Substitutions in a minibinder against a putative DNA alkylation repair enzyme

An aromatic ring on a protein surface offers a binder something to bury, but a charged group beside it is costly to cover unless it gets a partner in place of water. This site on a putative bacterial DNA alkylation repair enzyme mixes rings and charges closely, so a binder has to deal with both at once.

Target sequence: MSLTEVVMARLTTAFEAARDPVRAPAMAAYMRDQFRFLGLSATARRAAARAVLAGLPRPDEAVLVDIARACWARDEREFQQFACDFLTAGLPATSPGSLALAEELITTKSWWDTVDPLATHFTGGLVRRHPELCRRMDDWSAADDLWLIRTAILHQLHYGAATDTDRLFDYCTRQAGHPDFFVRKAIGWALRHYARTDPQAVRAYLTAHAARLSPLSLREAAKHL

Starting binder, 63 residues in three helices: MKKIKKIEEKMEEIKDEIYDSQKENGIDDKGEDKIAAFIKKYYGGISVKEAKKLLKELIKKLF

Predicted complex (target, then binder):
Amino acid sequence: MSLTEVVMARLTTAFEAARDPVRAPAMAAYMRDQFRFLGLSATARRAAARAVLAGLPRPDEAVLVDIARACWARDEREFQQFACDFLTAGLPATSPGSLALAEELITTKSWWDTVDPLATHFTGGLVRRHPELCRRMDDWSAADDLWLIRTAILHQLHYGAATDTDRLFDYCTRQAGHPDFFVRKAIGWALRHYARTDPQAVRAYLTAHAARLSPLSLREAAKHL
Amino acid sequence: MKKIKKIEEKMEEIKDEIYDSQKENGIDDKGEDKIAAFIKKYYGGISVKEAKKLLKELIKKLF
């Protein structure tokens, strides 16, 4: 059996053994019934995933892609959530070409629970490892798909002092007028988080752009200023 | 139409609170209890059962 087949077989068995049909309907309802759930809490899911992966070799990039796509093909949301963690852990094996996988996953079965780790951990990690990918973030910041926009805004979330503030502020400005809650919230979140590193820069940005930013973005960005 | 704008702003605040709570507390039974407690506080005089039912309706309508 291939490593992909071993992982998917073990994962299916472990997730089914840990399923909670009492919890599953409420979990689905809180995602607007967009996805089926097995009913695993994040803690239970991660514990099962650790047991599945224990003793297995590290995947190469091809195996990362195959497993992520196999997970995305499953109906149950815990598989997509597992894939997000799996890809983040697999970052050392990736090439710049893995951004194509990130784009595919961000734009399919999209909701905040998969997009946010794909944005802040996987995509952020890819761009950090392969700085030439920043030009793709420029493209995503102006995309039609709100989840690509959100990813461009959020991918530097954990960069701290390494944040490219010109790009961060430019992406927020490009999308300041966007009507969508998740775009407005992403702007606010990214600015709030960066304010932990450089509060003066964020204050100056908010002062200069207050008239263009939504009330949600402004309130969120300024929360700890 | 200032009253409509105030209602829209209040609805966005509720949406924001639900979203933040889901991210912080999870979407399982324990997360449901915490979000229901928020709704109960906001709509005083309703039971926990009523708050949980309202939460599911709010998620469908707001998002």

All structures and effects on binding described here were computed, and none was measured in a laboratory. Each variant was made from the best design so far, the incumbent, and compared with it.

Let's begin with K15L, which was predicted to hurt binding. Lys15, in the binder's first helix, had rested against the target's Phe181. Leucine might seem a natural partner for that ring, but the variant could not be placed reliably on the target, so no new contacts explained the loss.

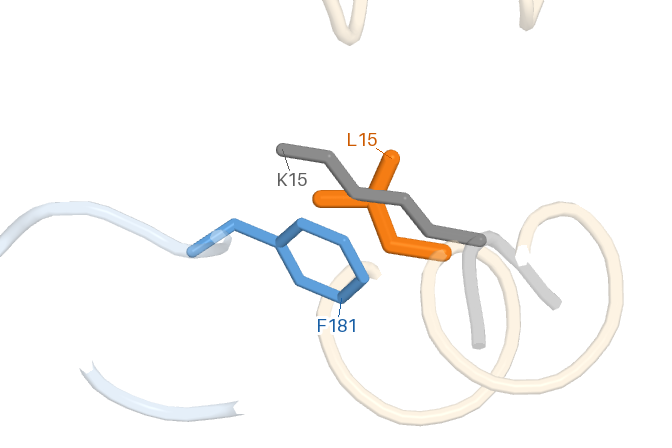
K15L is shown beside target Phe181, with the old side chain gray, the new one orange and the target's residues blue. Only one of the repeated predictions is pictured each time, with dashes for its possible hydrogen bonds; the discussion ignores those that don't recur across predictions.

Carrying K15L+I27F, the binder was severely impaired in predicted binding. Its Ile27, in the loop after the first helix, had nestled among the target's Met27, Tyr30, Met31 and Phe37. No dependable complex emerged. The loss exceeded that of K15L alone, suggesting that a rigid ring fitted this hydrophobic patch poorly.

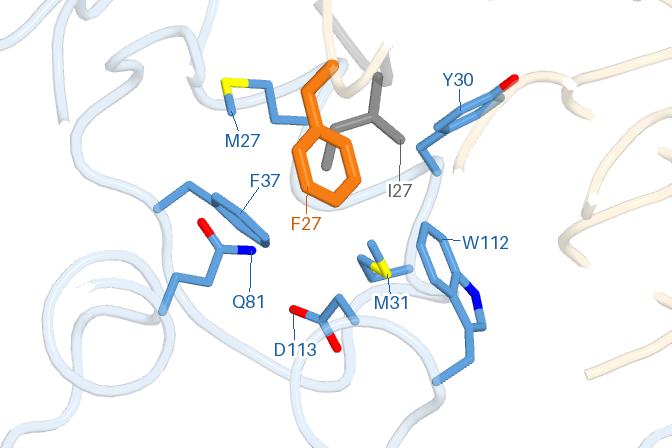
I27F is shown among target residues including Met27, Tyr30, Met31 and Phe37.

I27F+I59K was likely very detrimental to binding. Besides enlarging the loop residue, it put a charge in the binder's third helix, where Ile59 had lain against the target's Tyr30 and Arg32. Lysine might be repelled by that arginine, but the binding geometry was uncertain and the effects of the two substitutions could not be separated.

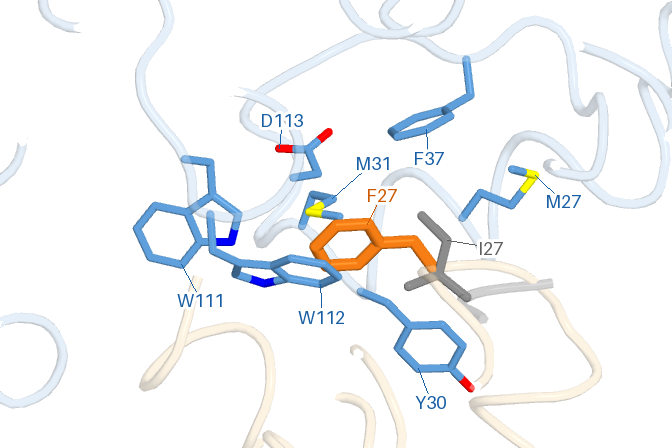
I27F, laid onto the earlier design's pose, is shown near target Met27, Tyr30, Met31 and Phe37.

D16H+I27E produced much looser predicted binding than the incumbent. In the binder's first helix, Asp16 had formed a salt bridge with the target's Lys185 and touched its Leu216. Histidine removed that negative charge, while glutamate brought one to the loop's hydrophobic contact. Either could have been costly, and there was no trustworthy complex to inspect.

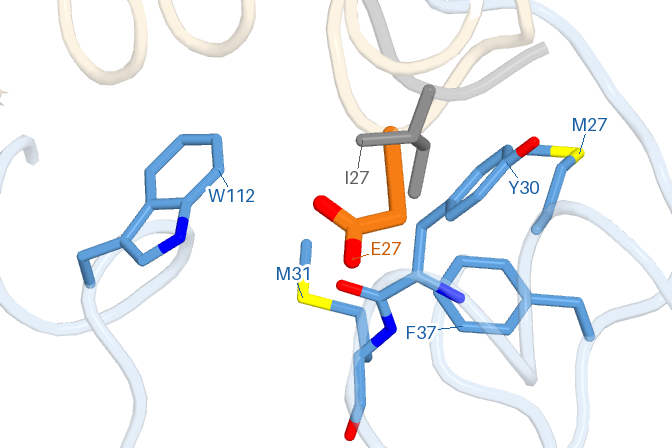
I27E, overlaid on the earlier design's pose, is shown with target Met27, Tyr30, Met31, Phe37 and Trp112.

Predicted binding with K15V+D16W worsened sharply. The binder gave up both the lysine that touched target Phe181 and the aspartate that paired with target Lys185, and its placement became unclear. Valine is a poor helix former and tryptophan is bulky for a spot among charged groups, so both were plausible causes.

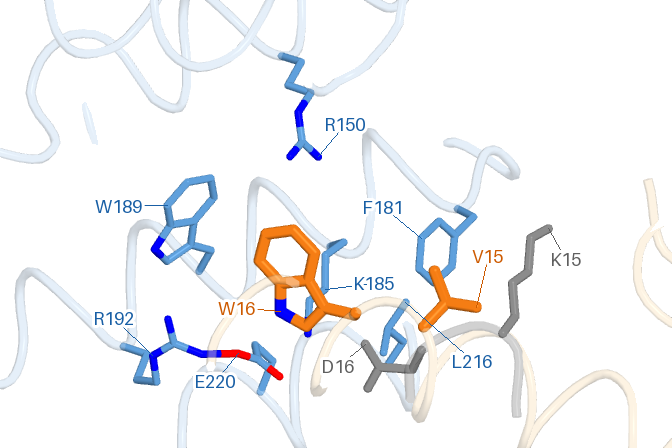
K15V+D16W, laid onto the earlier design's pose, is shown near target Phe181, Lys185, Leu216 and Glu220.

After K23M, the binder likely bound far more loosely. Its Lys23, in the first helix, had lain against target Trp112 while forming a salt bridge with target Asp116. Methionine keeps a long, flexible chain but has no charge. Although the variant found no clear position on the target, that difference suggested that the charge mattered.

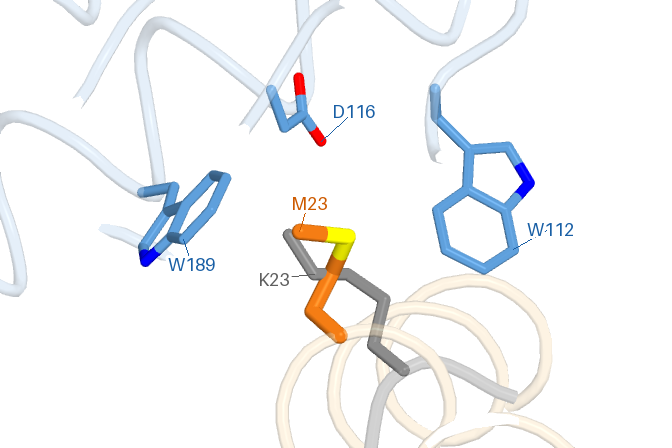
K23M is shown with target Trp112, Asp116 and Trp189.

Consider I59L, which left predicted binding about the same. Leucine kept the packing against target Tyr30 and Arg32 and added a backbone hydrogen bond to that arginine. Elsewhere, binder Glu12 lost its salt bridge with target Arg184, and binder Asp16 lost its packing against target Lys185 and Leu216. These changes may have offset one another, and the starting design remained the incumbent.

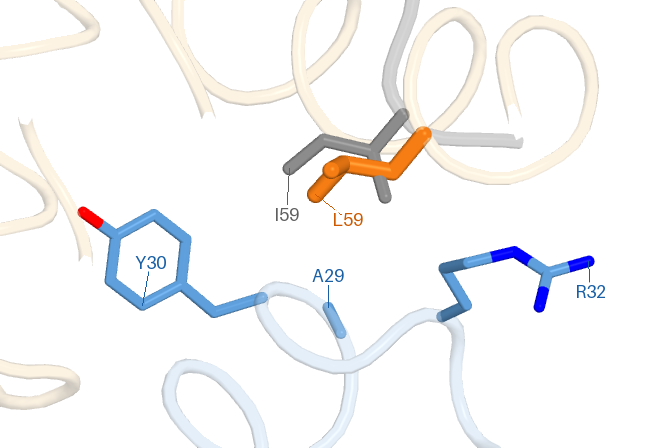
I59L is shown beside target Ala29, Tyr30 and Arg32.

Carrying D16S+D29Q, the binder was improved in predicted binding. Its Asp16 had paired with target Lys185 at the price of sitting near the like charge of target Glu220. The neutral serine hydrogen bonded to both and touched target Phe181. In the binder's second helix, Asp29 had only grazed target Arg23, whereas glutamine packed against it and made a hydrogen bond. Binder Glu32 also gained a salt bridge to that arginine. Relief of repulsion and the new polar contacts could each have helped, but neither substitution was tested alone. Both were carried forward.

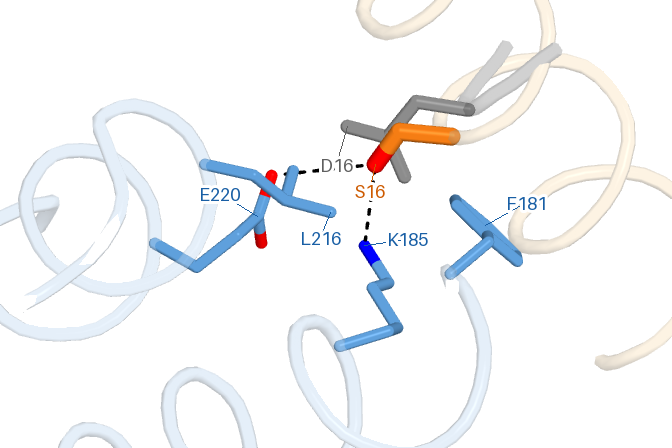
D16S is shown with target Phe181, Lys185, Leu216 and Glu220.

F63K was likely highly detrimental to binding relative to the new incumbent. Phe63, the binder's last residue, had sat against the target's Arg32, Trp111, Phe181 and Phe182. With lysine there, no convincing complex was modelled, perhaps because it took away the ring and brought a positive charge toward the arginine.

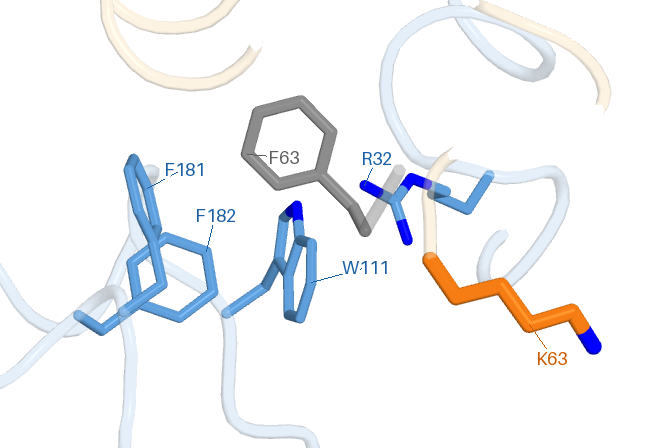
F63K is shown with target Arg32, Trp111, Phe181 and Phe182.

I35A produced tighter predicted binding. Ile35, in the binder's second helix, had made no consistent contact with the target, yet the smaller alanine touched target Tyr30. Binder Gln22 gained packing against that tyrosine and a hydrogen bond to target Trp112, which binder Ile27 now also reached. In exchange, binder Glu32 lost its polar links to target Arg23 and Tyr30, and binder Lys56 left the tyrosine. Trimming the side chain may have let the binder settle better around that ring. The substitution joined the incumbent.

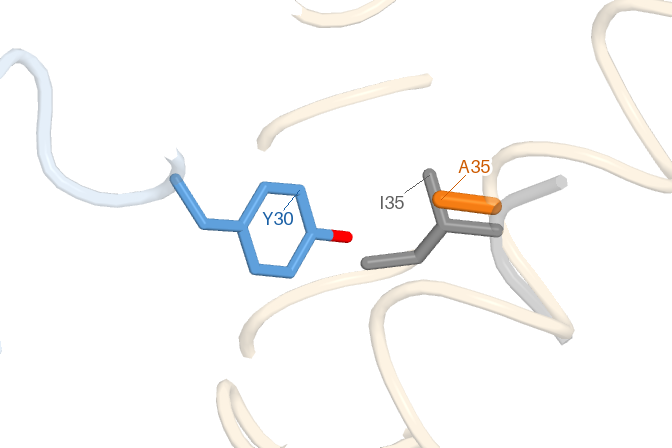
I35A is shown beside target Tyr30.

Modelled binding with F63L worsened greatly. Leucine made a backbone hydrogen bond to target Arg32 but reproduced none of the phenylalanine's packing, and the binder's Glu32 and Ala35 came away from target Tyr30. Since both lysine and leucine had fared badly, the position appeared to need the ring's size and flat shape as well as its hydrophobicity.

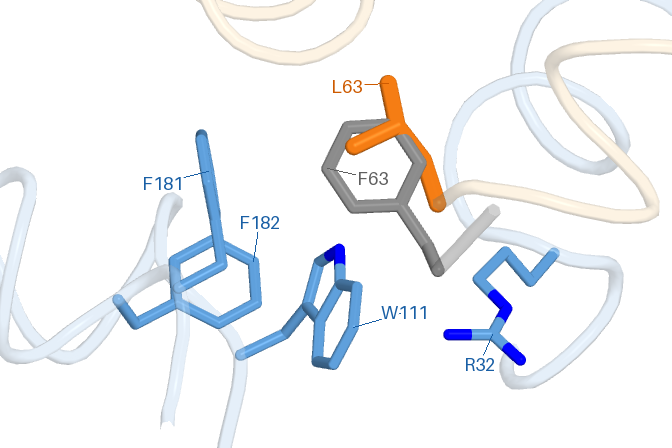
F63L is shown near target Arg32, Trp111, Phe181 and Phe182.

After I59F+F63Y, the binder likely bound much more loosely. Its Phe59 still touched target Tyr30 but no longer target Arg32, and its Tyr63 kept most of the old contacts but missed target Phe181. Binder Gln22 lost its hydrogen bond to target Trp112, and binder Ala35 left target Tyr30. A new salt bridge from binder Glu13 to target Arg219 did not compensate. Extra bulk at either position may have shifted the fit.

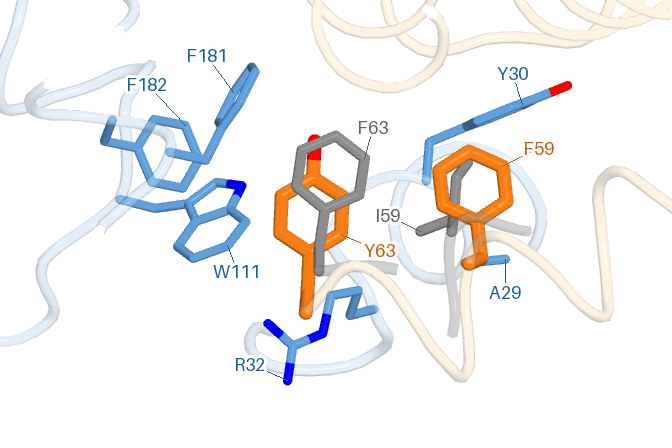
I59F+F63Y is shown with target residues including Tyr30, Arg32, Trp111 and Phe181.

Let's look at I27F on its own, which was predicted to hurt binding badly. The ring retained the isoleucine's contacts with target Met27, Tyr30, Met31 and Trp112 but lost target Phe37, and binder Ala35 again parted from target Tyr30. As both side chains are hydrophobic, shape was the probable problem, in keeping with the earlier variants that contained I27F.

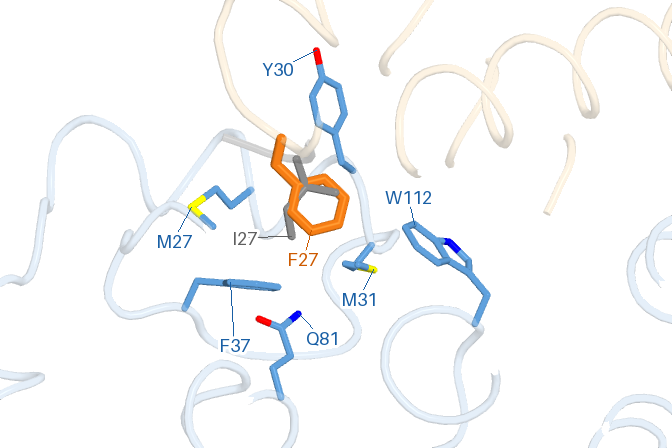
I27F is shown among target Met27, Tyr30, Met31, Phe37, Gln81 and Trp112.

Carrying E32I, the binder was greatly improved in predicted binding. Since I35A, Glu32 in its second helix had leaned on target Tyr30 without a polar partner across the interface. Isoleucine kept that packing and extended it to target Ala26, probably covering more nonpolar surface while avoiding the cost of stripping water from a carboxylate. Binder Phe63 lost touch with target Phe181, so that contact appeared dispensable. This variant became the incumbent.

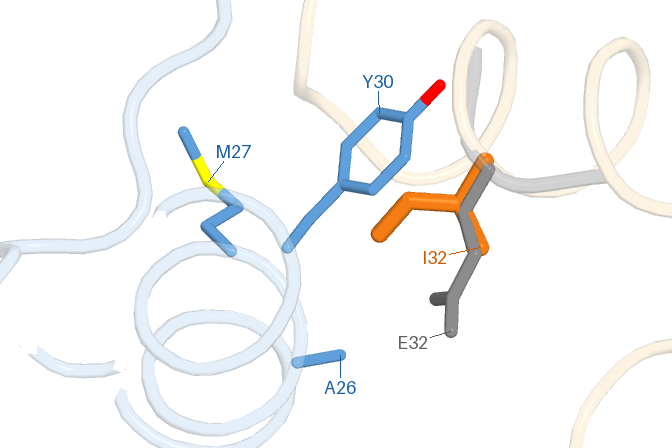
E32I is shown with target Ala26, Met27 and Tyr30.

Q22Y was likely very detrimental to binding. Gln22, in the binder's first helix, had hydrogen bonded to the backbone of target Tyr30 and to target Trp112. Tyrosine touched both residues but made neither bond, and the binder's Ile27 and Ala35 lost contact with target Tyr30. The ring seemed to sacrifice well-placed polar contacts and disturb the packing around it.

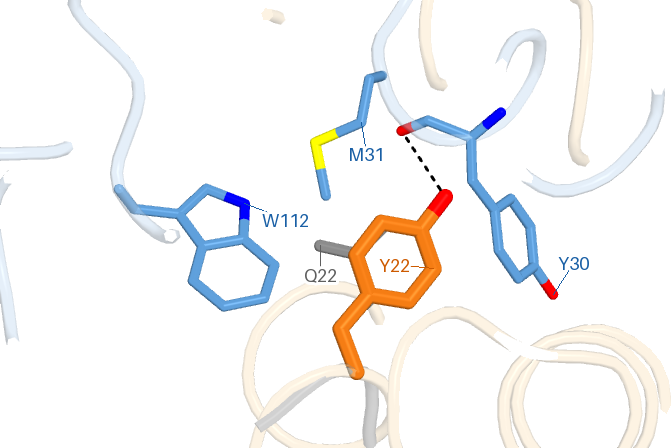
Q22Y is shown beside target Tyr30, Met31 and Trp112.

S16K produced far looser predicted binding than the incumbent. Binder Ser16 had bridged the target's oppositely charged Lys185 and Glu220. Lysine could in principle pair with the glutamate, but it would also bring bulk and a like charge toward the target's lysine. This remained an inference, because the variant had no well-defined placement.

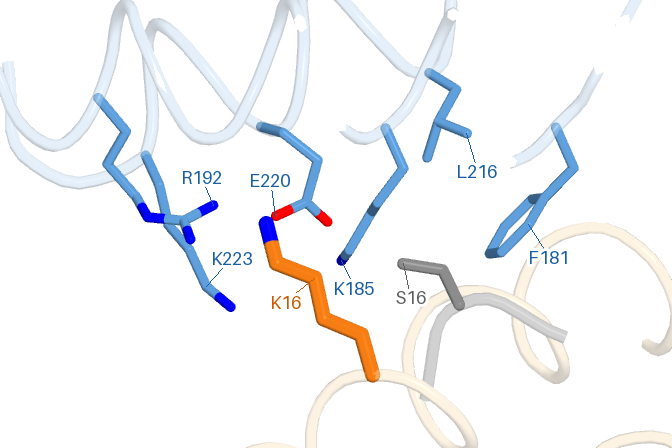
S16K, laid onto the earlier design's pose, is shown near target Phe181, Lys185, Leu216 and Glu220.

The best design overall carried D16S+D29Q+E32I+I35A. It was predicted to bind far better than the starting design, and its interface was modelled with confidence.

Final sequence: MKKIKKIEEKMEEIKSEIYDSQKENGIDQKGIDKAAAFIKKYYGGISVKEAKKLLKELIKKLF

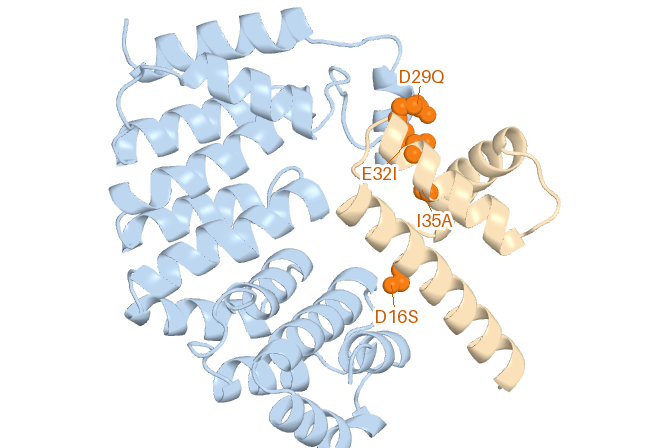
The whole final complex is shown with the target pale blue, the binder pale orange and the side chains that differ from the start as orange spheres.

Taken together, the predictions favored compact nonpolar side chains around the target's Tyr30, supplied by the binder's Ile27, Ile32, Ala35, Leu55 and Ile59, with leucine tolerated at position 59. They also favored phenylalanine at binder position 63, against target Trp111 and Phe182.

Along the binder's first helix they favored matched polar groups: glutamine at 22 for its hydrogen bonds, lysine at 23 for target Asp116, and probably a small neutral residue at 16, between target Lys185 and Glu220. Serine there arrived together with D29Q, whose contact with target Arg23 did not persist in the final complex. Other binder residues contributed contacts but were never varied. Tyr19 lay among the target's aromatic rings and hydrogen bonded to its Asp116 and Arg150, while binder Glu12 and Asp20 paired with target Arg184 and Lys185, respectively.

The changes to avoid in the binder, by these predictions, were tyrosine at 22, phenylalanine at 27, leucine at 15, methionine at 23, lysine and perhaps other large residues at 16, and loss of the ring at 63.